User: The target is the symmetrical bis(5'-nucleosyl)-tetraphosphatase YqeK from Sporomusaceae: MDVEIIFREVKKELSSKRFAHTQGVINKAIELAQRHEGNVEQARLAALLHDVVREWTPAQWLAEAKNMGLVIDEAALHSPVLLHAPLAAGVAKKRFGVTDETVLRAIARHTIGGTGLSLLDKIIYLADGLEEGRSYKGVAELRQLALQDVDAAMLAVYDQTLRYMIKREEAIHPETIAGRNELLWRRDQ

The starting design is a 67-residue minibinder: GEEEEDRALEEFAKNFRALMEIFREFVALGSAGSLRDAGKVLRLAIEYREDAIRRHDPRKVFAALAQ

Computed backbone of the complex, before any changes:
Amino acid sequence: MDVEIIFREVKKELSSKRFAHTQGVINKAIELAQRHEGNVEQARLAALLHDVVREWTPAQWLAEAKNMGLVIDEAALHSPVLLHAPLAAGVAKKRFGVTDETVLRAIARHTIGGTGLSLLDKIIYLADGLEEGRSYKGVAELRQLALQDVDAAMLAVYDQTLRYMIKREEAIHPETIAGRNELLWRRDQ
Amino acid sequence: GEEEEDRALEEFAKNFRALMEIFREFVALGSAGSLRDAGKVLRLAIEYREDAIRRHDPRKVFAALAQ
């Protein structure tokens, strides 16, 4: 399917605020891909589709996850919004004809992260947290770090996410912790 | 139109059945925690059905579930 058609369809699925975020993620993902010699077209496509089901309801997230054969673990049941990433990958494949597994994987893992992330996975994760619409304290420094060292930026964004979730008393997915530990152990070698 | 409504009702019915499968799976586990989790799913399923009834003729909603 033509990317221009996908762009128009995603715009219909999202509120103007969420679509503005999506455009910010596209721009940041392209920048990071260019800087780190990643695939710009993969980054554009993954960023465009990453939040396509973000505004579904919790009932829709759970039902569609079950229909797709995704695992519904305790974290998903308590925080169904976590399903939007793997569901967006499923929608990208089934509705938009995306067959590139590198793109689909980057979409599926963009909220939780995890171990064994590809460069594209890291680019989309970072672009989501660092796009130019973000205004939290320290974001400018994290953007500069991401231009210099993808793994150092991943660690810093994991830390920021964990501090935020601890402060808000929200559950932390074990894969986020595993991904952070992997990068820490690799760095300390 | 009627084709859009029929498609929406078919999607509703498929999704409602999926929620009820999740419910039954957590009931089958049988622990206090899994039963509490099953209760959350059931509430979501009921709310999802009530939303469909608000959007469509209730007879069509129940007919879709009977298929």
């Amino acid at each position: 399917m033509d990317v221009e058609i996908i762009f128009r369809e995603v715009k219909k699925e999202l509120s103007s605020k969420r679509f503005a975020h999506t455009q910010g993620v596209i721009n940041k993902a392209i920048e990071l891909a260019q800087r780190h010699e990643g695939n710009v077209e993969q980054a554009r496509l993954a960023a465009l589709l990453h939040d396509v089901v973000r505004e579904w309801t919790p009932a829709q997230w759970l039902a569609e996850a079950k229909n797709m054969g995704l695992v519904i673990d305790e974290a998903a049941l308590h925080s169904p919004v976590l399903l939007h990433a793997p569901l967006a990958a499923g929608v990208a494949k089934k509705r938009f004809g995306v067959t590139d597994e590198t793109v689909l994987r980057a979409i599926a893992r963009h909220t939780i992260g995890g171990t064994g992330l590809s460069l594209l996975d890291k680019i989309i994760y970072l672009a989501d947290g660092l796009e130019e619409g973000r205004s939290y304290k320290g974001v400018a420094e994290l953007r500069q770090l991401a231009l210099q060292d993808v793994d150092a930026a991943m660690l810093a964004v994991y830390d920021q996410t964990l501090r935020y979730m601890i402060k808000r008393e929200e559950a932390i997915h074990p894969e986020t912790i595993a991904g952070r530990n992997e990068l820490l152990w690799r760095r300390d070698q | 139109g009627e084709e859009e409504e029929d498609r929406a009702l078919e999607e509703f019915a498929k999704n409602f059945r999926a929620l009820m499968e999740i419910f039954r799976e957590f009931v089958a586990l049988g622990s206090a925690g899994s039963l509490r989790d099953a209760g959350k799913v059931l509430r979501l399923a009921i709310e999802y059905r009530e939303d469909a009834i608000r959007r469509h003729d209730p007879r069509k909603v129940f007919a879709a579930l009977a298929q």

Where do they meet?

Reply: Binder helix 1 lies along the target's helical stretch from Ala59 to Asn67, where a nonpolar patch sits beside charged Glu64 and Lys66. Helix 2 reaches target Ala59, Glu74, Leu77 and His78. All structures and binding changes here are computed predictions, not laboratory measurements.

User: Binder Phe26, in helix 1, rests against target Leu77. Is the Phe26→Gln mutant predicted to bind more strongly than the start?

Reply: Yes, it is predicted to be stronger and becomes the best design so far. Gln26 still meets target Leu77, although binder Val41 loses its packing there. An aromatic ring seems unnecessary, but the contacts do not explain the gain.

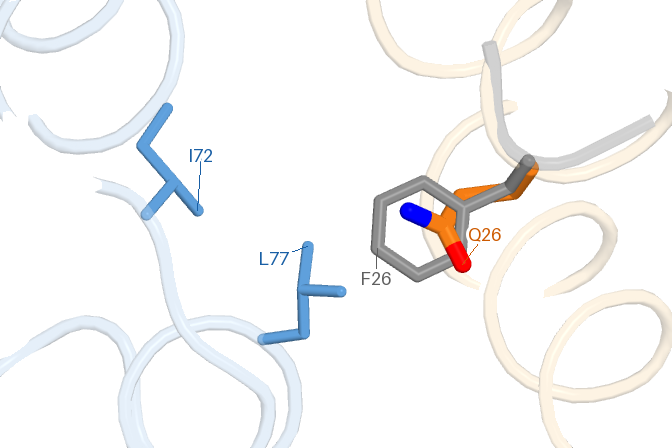
Phe26→Gln is shown with the old side chain gray, the new one orange, and target Ile72 and Leu77 blue. The close-ups each come from a single predicted structure, whose polar contacts are dashed; the text goes by what most predictions agree on, which may be fewer bonds.

User: In helix 1, binder Ala18 touches target Ala63 and Lys66, and binder Gln26 touches target Leu77. Do Ala18→Gln and Gln26→Met reduce affinity?

Reply: Yes, predicted affinity drops sharply, so neither is kept. The mutant has no reliable bound arrangement from which to read contacts. Glutamine may fit poorly in alanine's small space, but either mutation could be responsible.

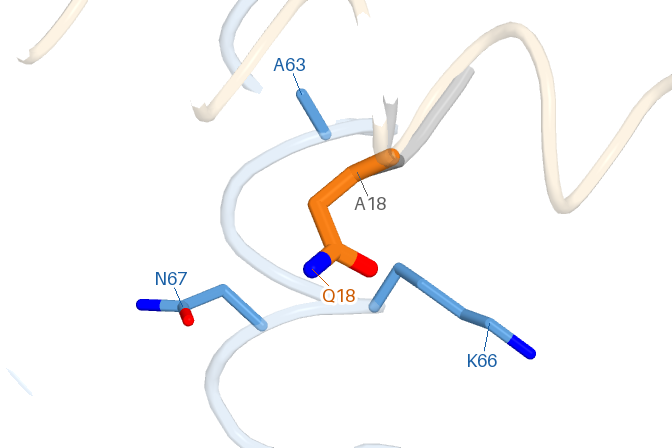
Ala18→Gln is shown with target Ala63, Lys66 and Asn67.

User: In helix 2, binder Val41 grazes target Leu77, and binder Tyr48 lies against target Ala59. Do Val41→Met and Tyr48→Met strengthen binding?

Reply: No, modelled binding gets much weaker, and both are dropped. Met41 reaches target Leu62 and Leu77, and Met48 keeps the Ala59 contact. Binder Gln26 loses target Leu77, while binder Leu44 moves from target Pro58 to Ala59. The flexible methionines may disturb neighbouring packing.

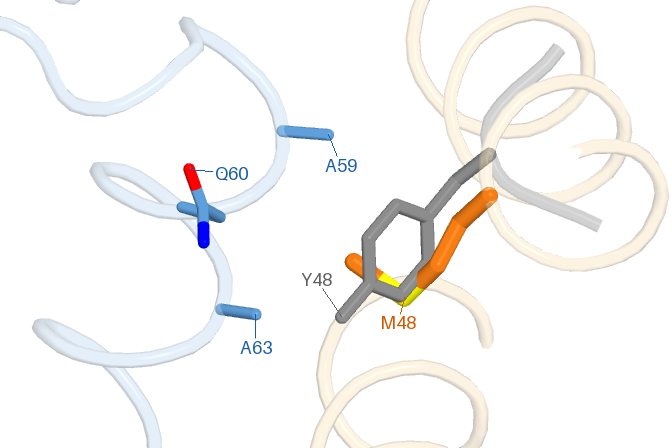
Tyr48→Met is shown with target Ala59, Gln60 and Ala63.

User: Binder Ile22, in helix 1, nestles among target Leu62, Lys66 and Ile72. Binder Lys40, in helix 2, only brushes target Leu77 and His78. How do Ile22→Leu and Lys40→Met alter the interaction?

Reply: The predicted interaction is diminished, so neither stays. Leu22 trades target Lys66 for Leu77, which Met40 also touches. Binder Glu21 gains a salt bridge to target Lys66, and binder Asp37 a hydrogen bond to target His78. Those gains leave the decline unexplained, though isoleucine's shape or lysine's polar tip may matter.

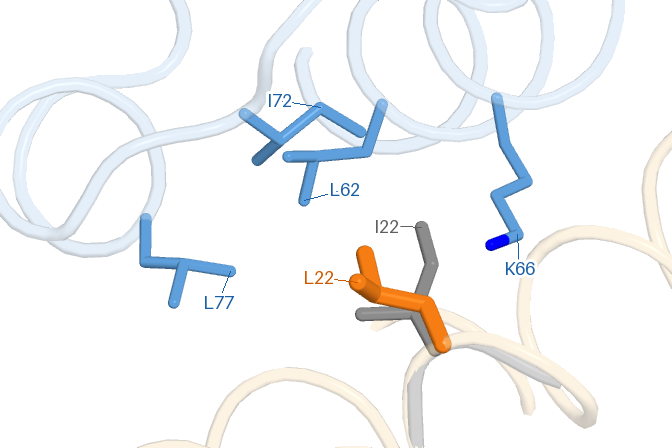
Ile22→Leu is shown with target Leu62, Lys66, Ile72 and Leu77.

User: Binder Glu11, in helix 1, sits near target Glu64. Binder Asp37, in helix 2, sits near target Glu74 and touches Leu77. Will Glu11→Gln and Asp37→His let the binder engage more strongly?

Reply: Yes, more strongly in the prediction, and both join Gln26 in the best design so far. Gln11 hydrogen-bonds to target Glu64, and His37 lies against target Glu74 and Leu77. Each mutation removes a negative charge facing another, probably easing repulsion, though their contributions cannot be separated.

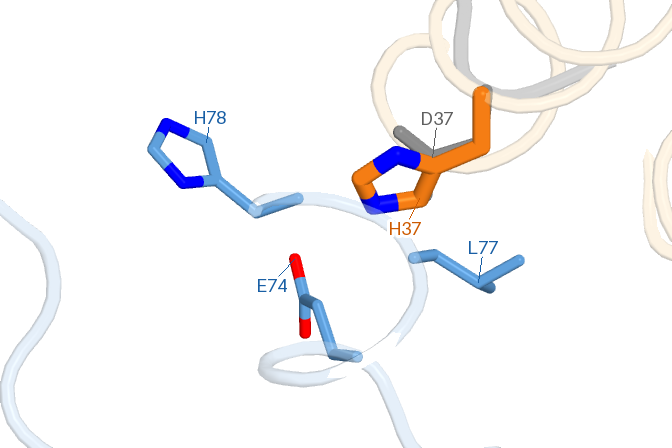
Asp37→His is shown with target Glu74, Leu77 and His78.

User: In helix 1, binder Lys14 touches target Asn67, and binder Leu19 covers target Ala59, Leu62 and Ala63. Is the mutant with Lys14→Asn and Leu19→Tyr a stronger binder than the best design so far?

Reply: No, it is predicted to be far weaker and is set aside. Its placement on the target is uncertain. Tyrosine may be too bulky for leucine's nonpolar patch, and the shorter asparagine may also give up a contact.

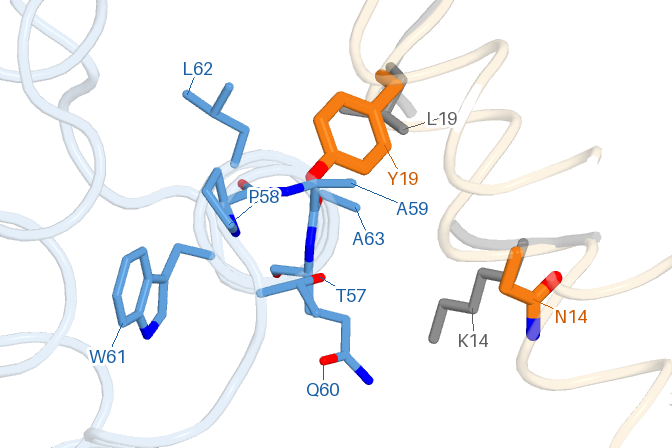
Leu19→Tyr and Lys14→Asn are overlaid on the earlier design's pose, beside target Thr57 through Ala63.

User: Binder Asp51, in helix 2, has no consistent target contact. Does Asp51→Ala reduce affinity?

Reply: No, predicted affinity seems steady, and the mutation is not carried forward. Ala51 makes no lasting contact either, which probably explains the indifference.

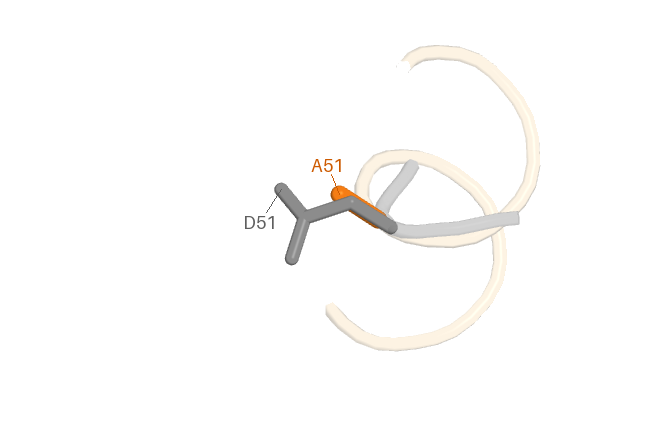
Asp51→Ala is shown with no target residue close enough to draw.

User: Binder Glu25, in helix 1, forms a salt bridge with target Lys66, and binder Tyr48 meets target Ala59. Do Glu25→Gln and Tyr48→Ile strengthen binding?

Reply: No, computed binding gets far weaker, so both are discarded. No dependable complex emerges. Neutral glutamine cannot form the salt bridge, and isoleucine lacks tyrosine's broad ring, so either loss could matter.

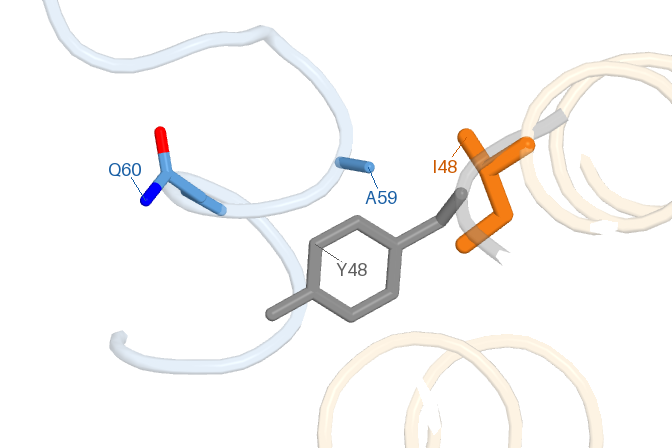
Tyr48→Ile is shown with target Ala59 and Gln60.

User: Binder Ala18 contacts target Ala63 and Lys66, while binder His37 contacts target Glu74 and Leu77. How do Ala18→Tyr and His37→Leu alter the interaction?

Reply: The modelled interaction is diminished, and neither is retained. Both keep their partners, with Tyr18 adding a hydrogen bond to target Asn67 and Leu37 reaching target His78. However, binder Asn15 loses its hydrogen bonds to target Glu64 and Asn67, and binder Lys14 loses its Asn67 contact. The large tyrosine may displace these neighbours.

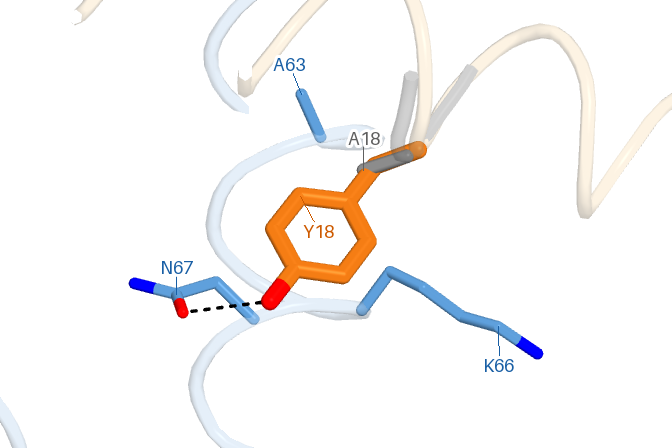
Ala18→Tyr is shown with target Ala63, Lys66 and Asn67.

User: Binder Asn15, in helix 1, touches target Ala63 besides making those hydrogen bonds, and binder His37 still meets target Glu74 and Leu77. Will Asn15→His and His37→Thr let the binder engage more strongly?

Reply: No, it is expected to engage much less strongly, so both are dropped. His15 bonds to target Glu64 but not Asn67, and Thr37 keeps only target Leu77. Binder Ile22 loses target Ile72, while binder Tyr48 gains target Gln60. Asparagine may be better shaped to bridge two partners, though the smaller residue at 37 could also contribute.

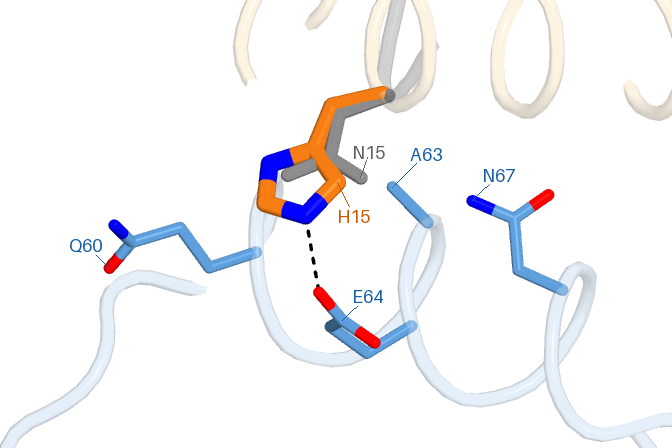
Asn15→His is shown with target Gln60, Ala63, Glu64 and Asn67.

User: Binder Leu19 sits against target Ala59, Leu62 and Ala63. Is the Leu19→Val mutant a stronger binder than the best design so far?

Reply: No, it is predicted to be weaker, so leucine stays. Val19 touches both alanines but misses target Leu62. Binder Lys14 also loses target Asn67, while binder Tyr48 picks up target Gln60. Valine is probably too short to cover this patch.

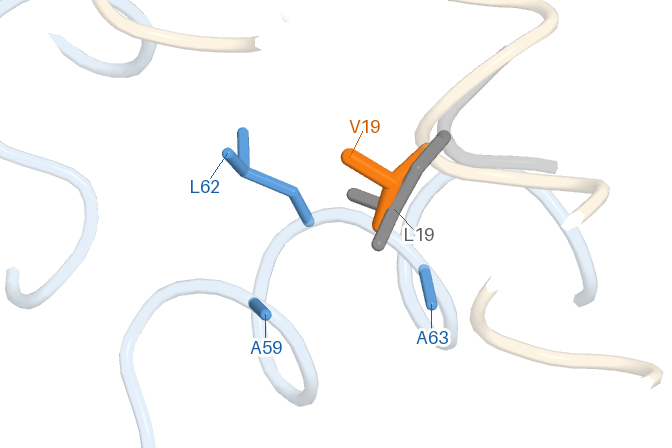
Leu19→Val is shown with target Ala59, Leu62 and Ala63.

User: Binder Glu25 pairs with target Lys66, and binder Lys40 now hydrogen-bonds to the backbone of target Leu77 and His78. Do Glu25→Trp and Lys40→Trp reduce affinity?

Reply: Yes, computed affinity falls steeply, and neither is kept. The mutant cannot be placed reliably. Two bulky rings replace charged groups with specific partners, so lost polar bonds and crowding are both plausible causes.

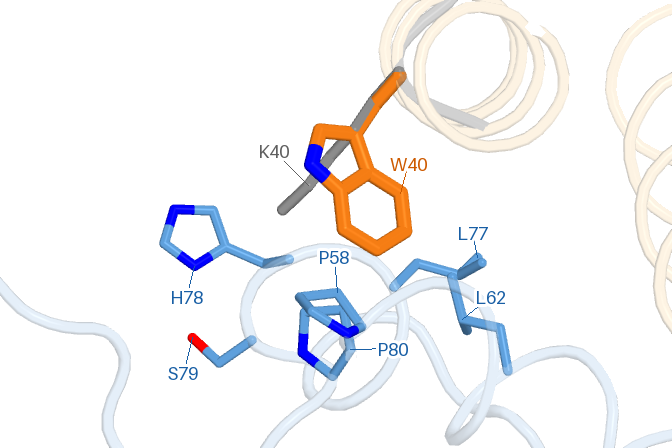
Lys40→Trp is overlaid on the earlier design's pose, near target Pro58, Leu62 and Leu77 through Pro80.

User: Binder Ala8 and Arg24, both in helix 1, make no stable target contact. Do Ala8→Gln and Arg24→Glu strengthen binding?

Reply: No, predicted binding gets much weaker, so both are left behind. Neither new residue holds onto the target, yet the binder shifts. Its Leu19, Ile22 and Lys40 lose their links to target Leu62, Ile72 and the Leu77 backbone, respectively. The effect looks indirect, perhaps through altered charge interactions within the binder.

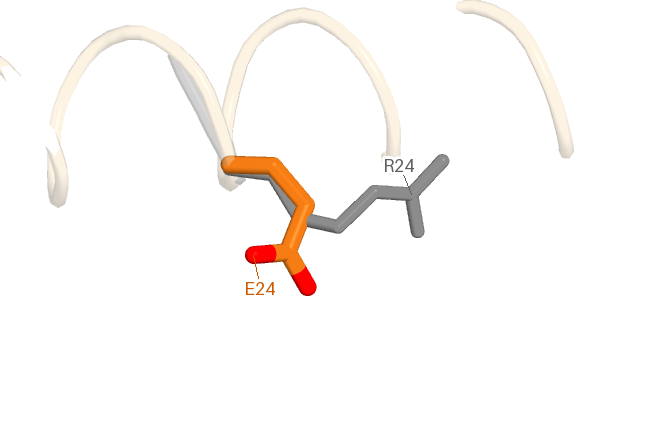
Arg24→Glu is shown with the old binder laid onto the new pose and no target residue close enough to draw.

User: Binder Glu21, in helix 1, lies along target Lys66 and forms a salt bridge with it. How does Glu21→Phe alter the interaction?

Reply: The predicted interaction is greatly diminished, so glutamate remains. Phe21 still touches target Lys66 but cannot form the salt bridge. Binder Ile22 loses target Ile72, and binder Lys40 its bond to the target's Leu77 backbone. A negative charge here probably helps keep the binder seated.

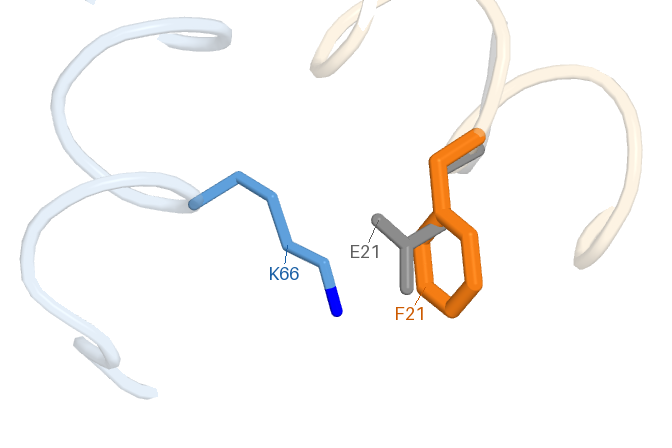
Glu21→Phe is shown with target Lys66.

User: In helix 1, binder Asp6 has no regular target contact, and binder Gln11 hydrogen-bonds to target Glu64. Will Asp6→Arg and Gln11→Arg let the binder engage more strongly?

Reply: Yes, it is predicted to engage more strongly, and both are kept. Arg11 forms a salt bridge with target Glu64, while Arg6 finds no steady partner. Going from negative to neutral to positive at position 11 fits a move from repulsion to attraction, although each step comes with a second mutation.

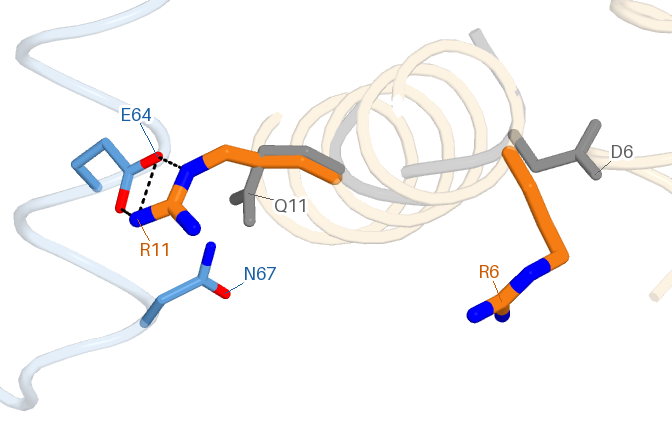
Gln11→Arg and Asp6→Arg are shown with target Glu64 and Asn67.

User: Which design is best overall?

Reply: The one carrying Asp6→Arg, Glu11→Arg, Phe26→Gln and Asp37→His has a confidently modelled interface and is predicted to bind far better than the start: GEEEERRALERFAKNFRALMEIFREQVALGSAGSLRHAGKVLRLAIEYREDAIRRHDPRKVFAALAQ

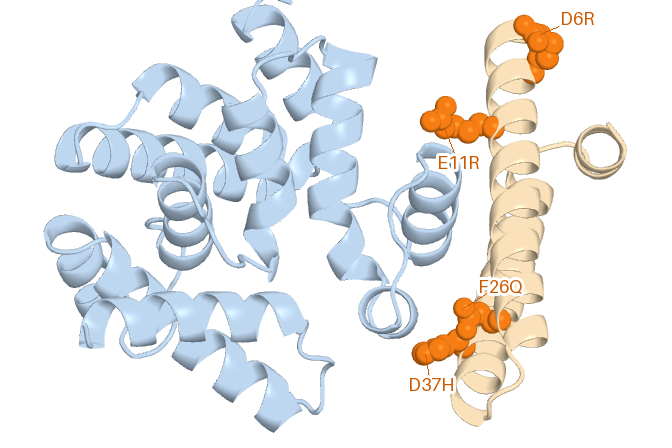
The whole final complex shows the target pale blue, the binder pale orange, and side chains that differ from the start as orange spheres.

User: What does this target want from a binder?

Reply: The predictions favor a closely fitted nonpolar centre. Binder Leu19 spans target Ala59, Leu62 and Ala63, with small Ala18 and branched Ile22 beside it, while binder Leu44 and Tyr48 cover the target's Pro58–Ala59 edge.

Around that centre, they favor complementary polar groups: binder Arg11 opposite target Glu64, binder Glu21 and Glu25 beside target Lys66, and binder Asn15 bridging target Glu64 and Asn67. Near target Leu77, they favor binder Gln26 and His37, with Lys40 bonding to the target backbone.

They disfavor acids facing target Glu64 or Glu74, a shorter side chain at binder position 19, extra bulk at 18 or 19, and aromatic rings replacing paired charges. Even mutations away from the interface can be costly. Among interface positions, only 19, 21 and 26 are tested alone, so the other preferences are less certain.